A binder for this site on the DUF2442 domain-containing protein from Chryseobacterium faces a mixed chemical surface. Acidic loops border a set of strands bearing both polar and nonpolar side chains, and one loop presents a tryptophan and a methionine. Covering the site means displacing water from charged and oily groups alike.

Target sequence: MKSFDIKEIIGNKGKIVFDDLSTIDISLGIENNIDNLKEDLLQVELVNGNLLDVGWNPSFDIEGYFNVCVIKDYDWMGPFYLKKCNQWNDLNELIKEAIKFNLEK

Starting binder, a helical miniprotein of 76 residues: MLIEAIEEIIEKLRSRENAKGNRVKSFIFYGFLRLIELGVSEEIIEGLKEDYKEVEEKSEGIVVLSKLKKAVEENQ

In silico complex, binder last:
Amino acid sequence: MKSFDIKEIIGNKGKIVFDDLSTIDISLGIENNIDNLKEDLLQVELVNGNLLDVGWNPSFDIEGYFNVCVIKDYDWMGPFYLKKCNQWNDLNELIKEAIKFNLEK
Amino acid sequence: MLIEAIEEIIEKLRSRENAKGNRVKSFIFYGFLRLIELGVSEEIIEGLKEDYKEVEEKSEGIVVLSKLKKAVEENQ
């Protein structure tokens, strides 16, 4: 797998607000992509109005993490969903999990 | 060094060429999470919630972060 298929993962469950994640060659791993790993990677407005937001924090830091969040009304102090990972395969699964969690609530 | 961490976040935002609207909000959101982990008071950040919600341009985001810096300076 060389890139995420964000449109496939999201399907009809949301509208992409911005997406830099799908342009990253994930076959190169985290270390070789560090210059592309920033806070504003992906945001999707989900069908219920919540936001799915994905970012690497802190930017360009090998010791950072992907954060996968579901947020209502920009209430960053109380996200419905927040999980971290540092591997591409885990990120793929967390994005799917976050969407599922949002739809079941 | 809380002040230096805030200044680094401001500098990173200034350098973002595509930062407007939800990109600015996303960037600042993760900055707030990191700063809370570093020990910035959640009450200070909560006091900026209304300003944060209204951010559309990079310059407005920098104003929010500058207010945060000032509030942290006043509490040290």
């Amino acid at each position: 797998m060389k890139s995420f298929d964000i449109k496939e993962i999201i399907g009809n469950k949301g509208k992409i607000v911005f997406d830099d994640l799908s342009t990253i060659d994930i076959s190169l791993g985290i270390e070789n992509n560090i210059d592309n790993l920033k806070e504003d990677l992906l945001q999707v407005e989900l069908v219920n109005g919540n936001l799915l937001d994905v970012g690497w924090n802190p930017s360009f830091d090998i010791e950072g993490y992907f954060n996968v969040c579901v947020i209502k009304d920009y209430d960053w102090m109380g996200p419905f969903y927040l999980k971290k990972c540092n591997q591409w395969n885990d990120l793929n699964e967390l994005i799917k999990e976050a969407i599922k969690f949002n739809l079941e609530k | 060094m809380l002040i230096e961490a805030i200044e680094e976040i401001i500098e990173k935002l200034r350098s973002r060429e595509n930062a407007k609207g939800n990109r600015v909000k996303s960037f600042i959101f993760y900055g707030f999470l990191r700063l809370i982990e570093l020990g910035v008071s959640e009450e200070i950040i909560e006091g900026l919630k209304e300003d944060y919600k209204e951010v559309e341009e990079k310059s407005e985001g920098i104003v929010v972060l500058s207010k945060l810096k000032k509030a942290v300076e006043e509490n040290q």

All structures and effects described here are computed, and none rests on a binding measurement. Each design is compared with its parent, the best binder up to that point, and its mutations carry forward only if it becomes the new parent.

Provided K12→V and K53→A are present, the binder's predicted hold on the target stays about the same. Valine gives up the hydrogen bonds from K12 to target S59, while binder position 53 has no lasting contact before or after. Those bonds appear dispensable here, and the parent stays.

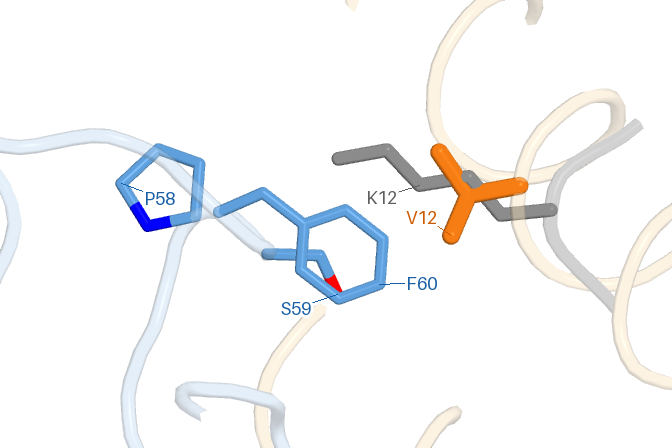
K12→V near target P58, S59 and F60, with the old side chain gray, the new one orange and target residues blue. These views use one predicted model apiece and draw its polar contacts as dashes; the text counts only contacts that most of the models share.

When introduced into this binder, M1→S and L48→M have essentially no effect on predicted binding. Neither position engages the target in either form. The salt bridge from binder K49 to target D75 drops out at no evident cost, and neither mutation is kept.

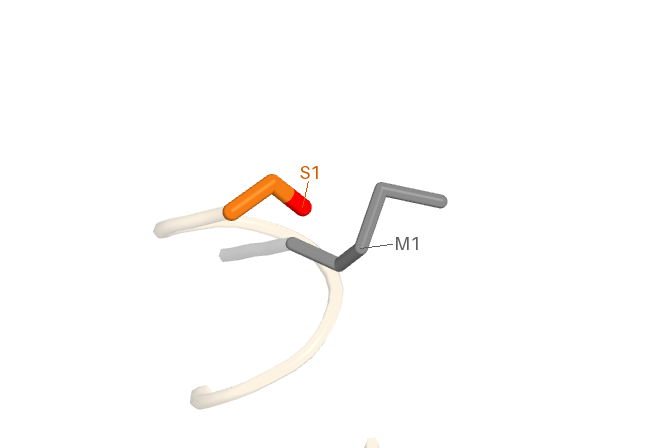
M1→S, with no target residue near enough to draw.

With S26→G, the design is predicted to rank above the parent as a binder. In helix 2, serine lies against target D40 and hydrogen-bonds to target D53, whereas glycine only grazes target W76. Binder R16 now packs against target D40, and binder N22 reaches target L51 and bonds to target Q43 through its backbone. Glycine usually destabilizes a helix, but removing the side chain may let this one seat better. This design becomes the parent.

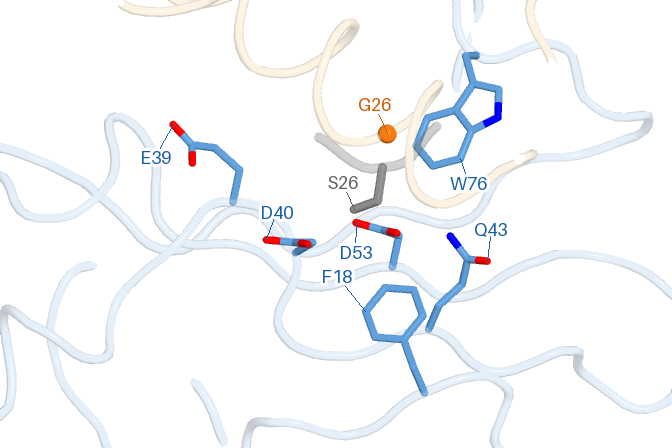
S26→G among target F18, E39, D40, Q43, D53 and W76.

Given K25→Y and Y52→L, the design is expected to fall far short of the parent in binding. Position 25 still rests on target W76, but leucine loses the contacts of Y52 with target W76 and M77, and binder N22 also releases W76. Poorer enclosure of this tryptophan may be the cause, though neither mutation is tested alone.

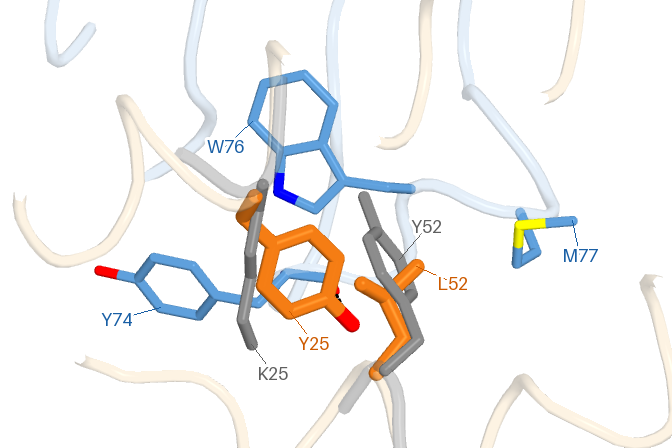
K25→Y and Y52→L beside target Y74, W76 and M77.

Introducing K12→Y and N22→S is predicted to lower binding sharply. Tyrosine keeps a hydrogen bond to target S59 and spreads onto target E39 and F60, while binder R16 loses its salt bridge to E39. Serine bonds to target Q43 but lacks the asparagine's reach to target L51, Y74 and W76. Either disturbance could account for the decline.

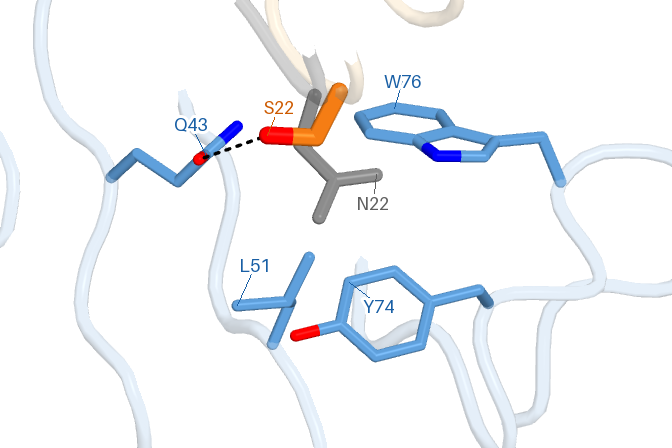
N22→S near target Q43, L51, Y74 and W76.

The R23→D and F32→I mutations are predicted to leave the binder much less able to bind. Arginine forms salt bridges with target D20 and D40; aspartate forfeits both and sets a negative charge beside D40. Isoleucine loses the phenylalanine's contact with target M77. Repulsion is a plausible cause, but its share cannot be separated from the lost packing.

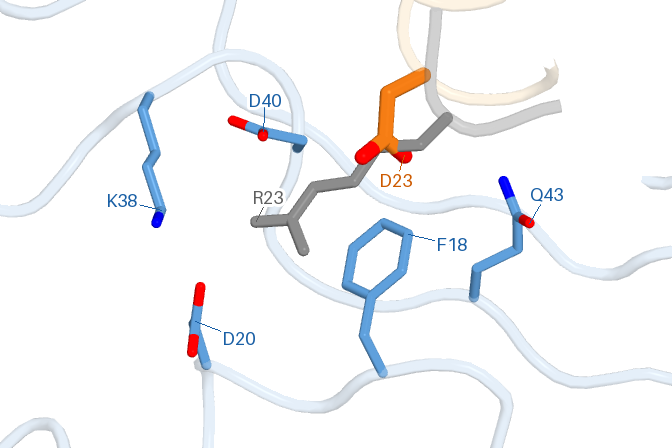
R23→D among target F18, D20, K38, D40 and Q43.

Provided L33→M and K49→R are present, the binder's modelled hold on the target tightens. Methionine, like leucine, only brushes target N57, N67 and L82. In helix 3, arginine keeps the lysine's contact with target M77 and adds a salt bridge to target D75, while binder Y30 gains hydrogen bonds to the target backbone at G55 and N67. These polar links may explain the gain, and both mutations pass together into the new parent.

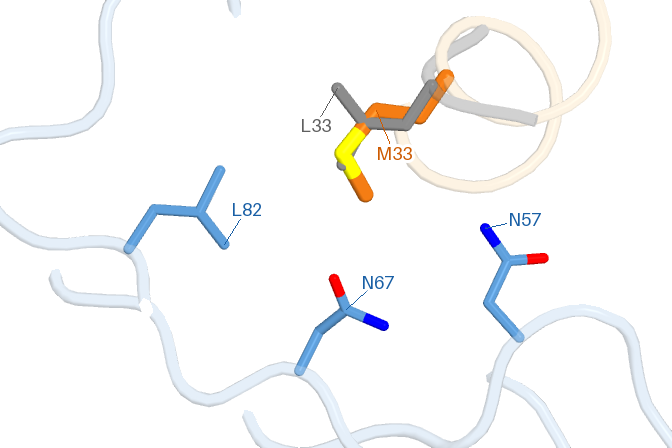
L33→M near target N57, N67 and L82.

When introduced into this binder, F29→D and F32→L severely impair predicted binding. In the parent, F29 lies against target W76 and P79, and F32 skims target M77. The design has no reliable bound arrangement, so its contacts are unknown, but burying a carboxylate on this nonpolar patch would probably be costly.

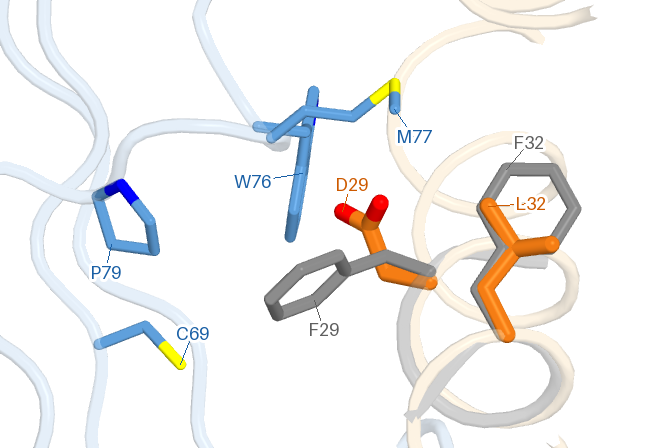
F29→D and F32→L laid onto the parent's pose, with target C69, W76, M77 and P79.

With K25→I and F27→K, the design ranks far below the parent in computed binding. The parent's K25 rests on target W76 and its F27 on target E39. Although a lysine near that glutamate might seem complementary, no dependable complex emerges, and the contacts cannot show which mutation is responsible.

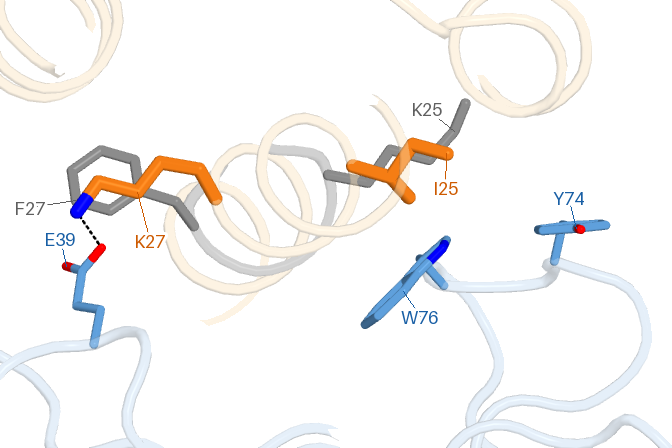
F27→K and K25→I with target E39, Y74 and W76.

Given R49→F, the design is expected to bind far more weakly than the parent. Phenylalanine still touches target M77 but cannot form the salt bridge to target D75, and binder Y30 loses its bonds to the target backbone. Nonpolar contact alone therefore seems insufficient at position 49.

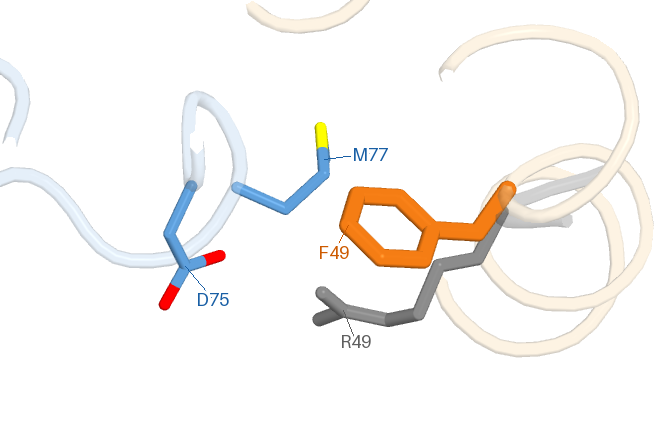
R49→F beside target D75 and M77.

Introducing K25→Q and Y52→L is predicted to raise binding. Glutamine keeps the packing against target W76 and adds a hydrogen bond to it. Leucine only skims target W76 and M77, which tyrosine covers, but binder F29 and F32 now close onto M77. Because Y52→L fares poorly alongside K25→Y, the residue at 25 may make the difference, although the parents also differ. Both mutations enter the new parent.

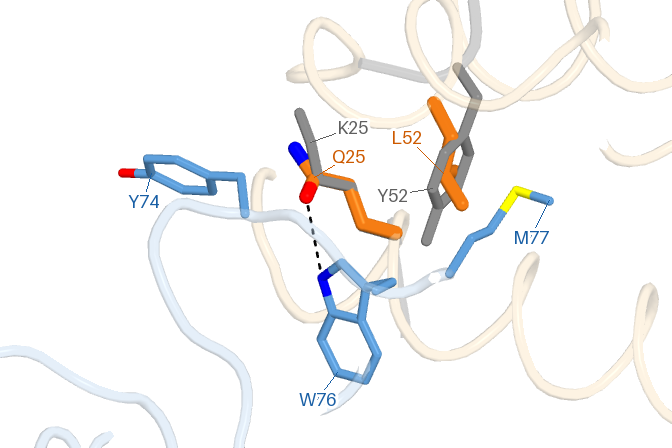
K25→Q and Y52→L beside target Y74, W76 and M77.

The E46→V and R49→H mutations are expected to leave the binder less able to bind. Valine loses only a glancing contact with target M77. Histidine still meets target D75 and M77, but a hydrogen bond replaces the arginine's salt bridge. A mostly neutral side chain may suit that aspartate less well, though E46→V could contribute.

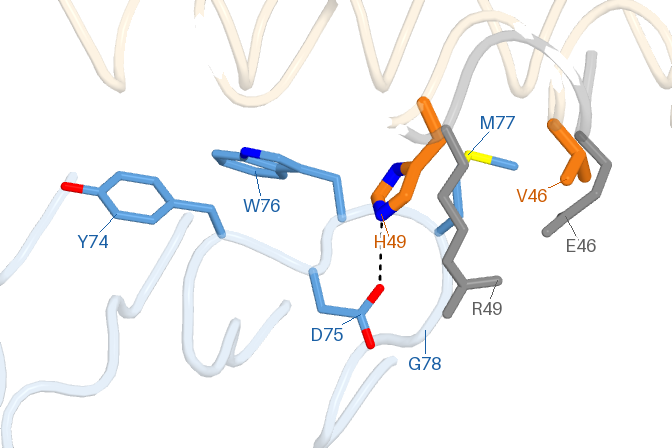
R49→H and E46→V along target Y74, D75, W76, M77 and G78.

Provided F29→E and L52→M are present, the binder's predicted hold loosens greatly. The parent's F29 covers target W76 and M77, which its L52 touches only lightly. The design cannot be placed on the target with confidence. As with F29→D, an acid on this patch is the likely problem, though again it comes with a second mutation.

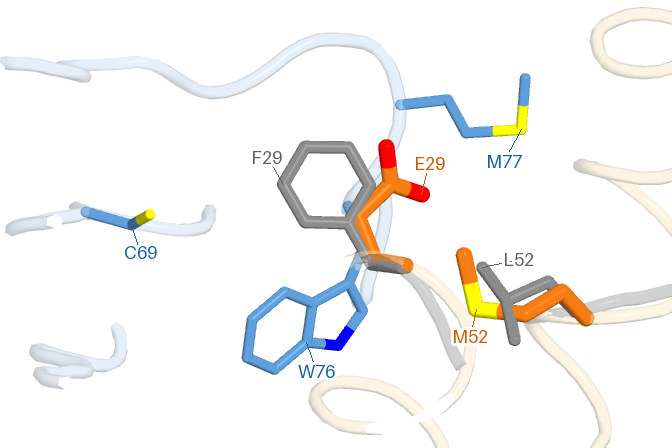
F29→E and L52→M laid onto the parent's pose, with target C69, W76 and M77.

When introduced into this binder, F29→M impairs predicted binding. Methionine retains the contact with target W76 but not with M77, and binder Y30 loses its bonds to the backbone of target G55 and N67. A flexible nonpolar chain appears to replace the broad ring only in part.

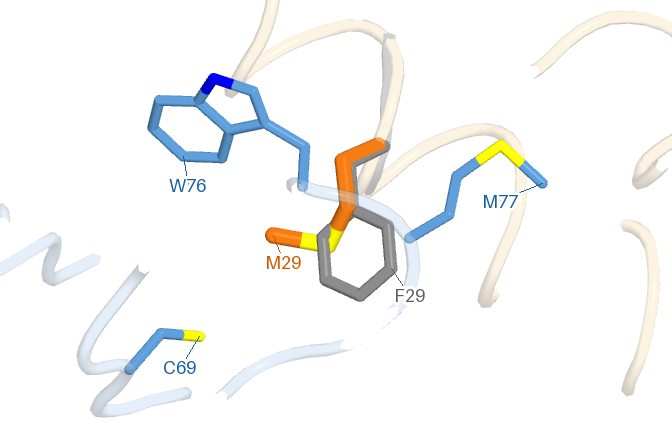
F29→M near target C69, W76 and M77.

With R23→K and F27→K, the design is predicted to rank far below the parent as a binder. K23 stays against target F18 but loses the arginine's salt bridges to target D20 and D40. K27 pairs with D40 instead of resting on target E39, and binder K12 and R16 both lose their bridges to E39. The placement of positive charge seems to matter more than its amount.

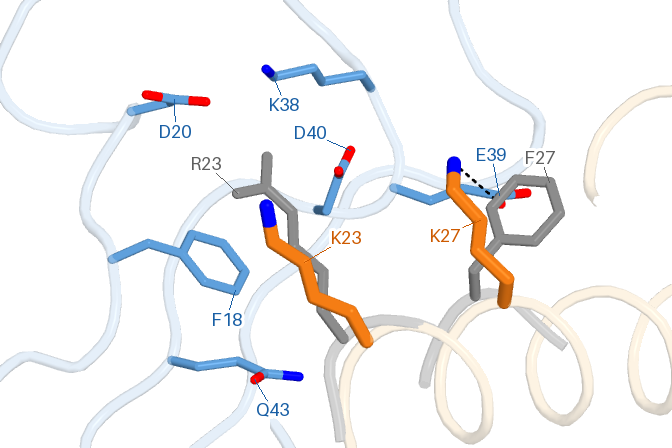
R23→K and F27→K among target F18, D20, K38, E39, D40 and Q43.

Given K12→Y and R23→Q, the design is expected to fall far short of the parent in binding. Tyrosine gives up the lysine's salt bridge to target E39 and hydrogen bond to target S59. Glutamine keeps contact with target F18 but has no charge to offer target D20 and D40. Binder R16 also parts from E39, so the acidic cluster is probably left poorly compensated.

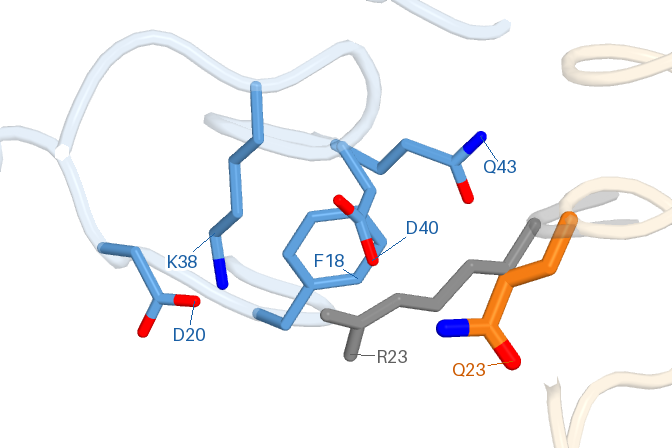
R23→Q among target F18, D20, K38, D40 and Q43.

Introducing Y30→T and R34→Y is predicted to lower binding steeply. Binder Y30 extends across the strands, hydrogen-bonding to target D53 and the backbone of target G55 and N67. Threonine retains contact only with target E39 and N57. Y34 keeps the arginine's contact with target P58 and adds N57. Threonine's short reach is the likelier cause, although it is not isolated.

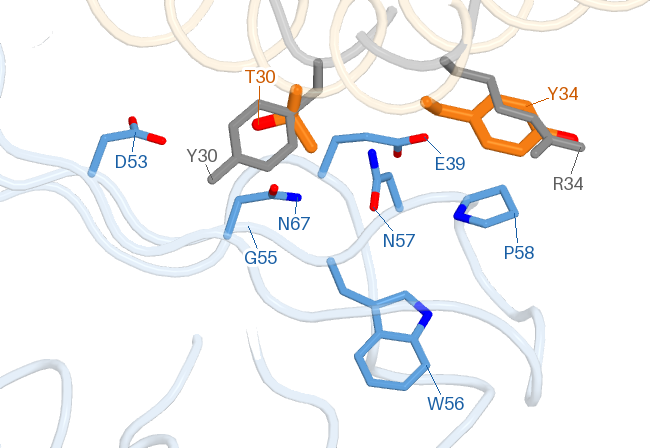
Y30→T and R34→Y with target E39, D53, G55, W56, N57, P58 and N67.

The R16→Q mutation is predicted to leave the binder less able to bind. From a loop, arginine forms salt bridges with target E39 and D40, whereas glutamine makes no persistent contact. The other contacts are unchanged, which points to the lost charge pairing.

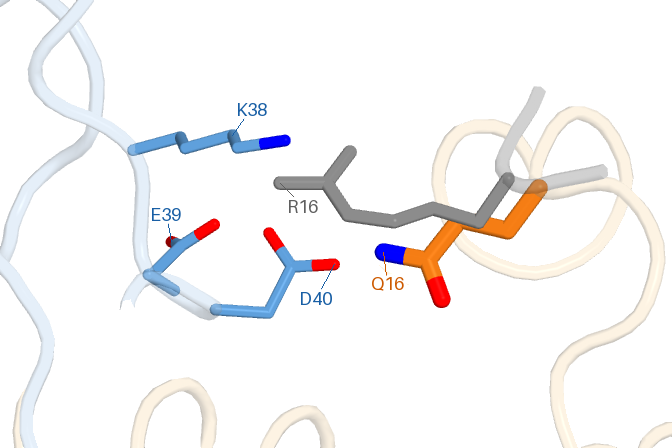
R16→Q near target K38, E39 and D40.

Provided F29→V is present, the binder's modelled hold loosens greatly. Valine touches target W76 but misses M77, and binder Y30 again loses its bonds to the target backbone. These losses resemble those with methionine, so the contacts do not explain the larger penalty. Valine's smaller size and poorer fit in helices may contribute.

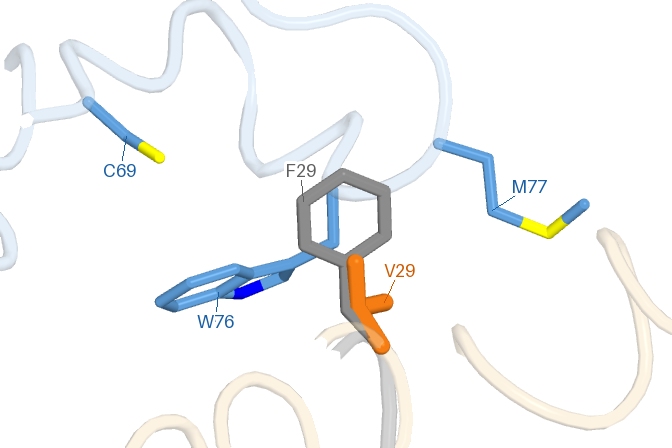
F29→V near target C69, W76 and M77.

The best design overall carries K25→Q, S26→G, L33→M, K49→R and Y52→L. It is predicted to bind far better than the starting binder, and its interface is modelled with confidence.

Final sequence: MLIEAIEEIIEKLRSRENAKGNRVQGFIFYGFMRLIELGVSEEIIEGLREDLKEVEEKSEGIVVLSKLKKAVEENQ

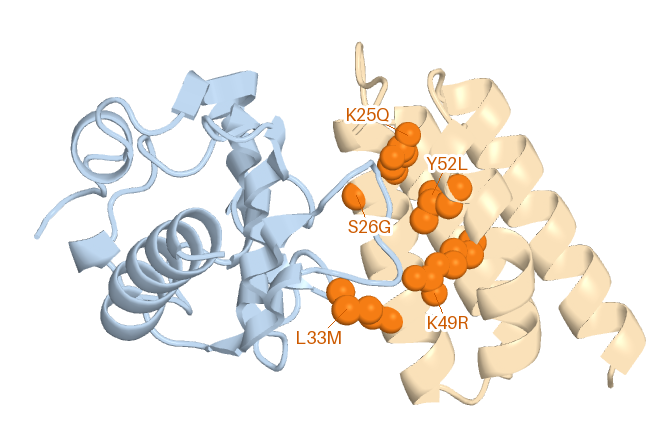
The final complex, with the target pale blue, the binder pale orange and side chains that differ from the start as orange spheres.

The predictions favor a binder that answers each part of the site with its own chemistry. Arginines at binder positions 16 and 23 pair with the acidic cluster of target D20, E39 and D40, with binder F27 resting on E39. Over the strands, they favor glycine rather than serine at 26, and a tyrosine at 30 that reaches target D53 and the nearby backbone. Around target W76 and M77, they favor phenylalanine at 29, the hydrogen-bonding amides of binder N22 and Q25, and an arginine at 49 that also pairs with target D75. Binder positions 1, 12, 48 and 53 tolerate the mutations tried in the starting design.

The clearest changes to avoid, each tested alone, are methionine or valine at 29, glutamine at 16 and phenylalanine at 49. With less certainty, paired mutations also argue against acids at 29, any of the tested replacements for R23 (even lysine), lysine at 27, bulky hydrophobic residues at 25 and shorter side chains at 22 or 30.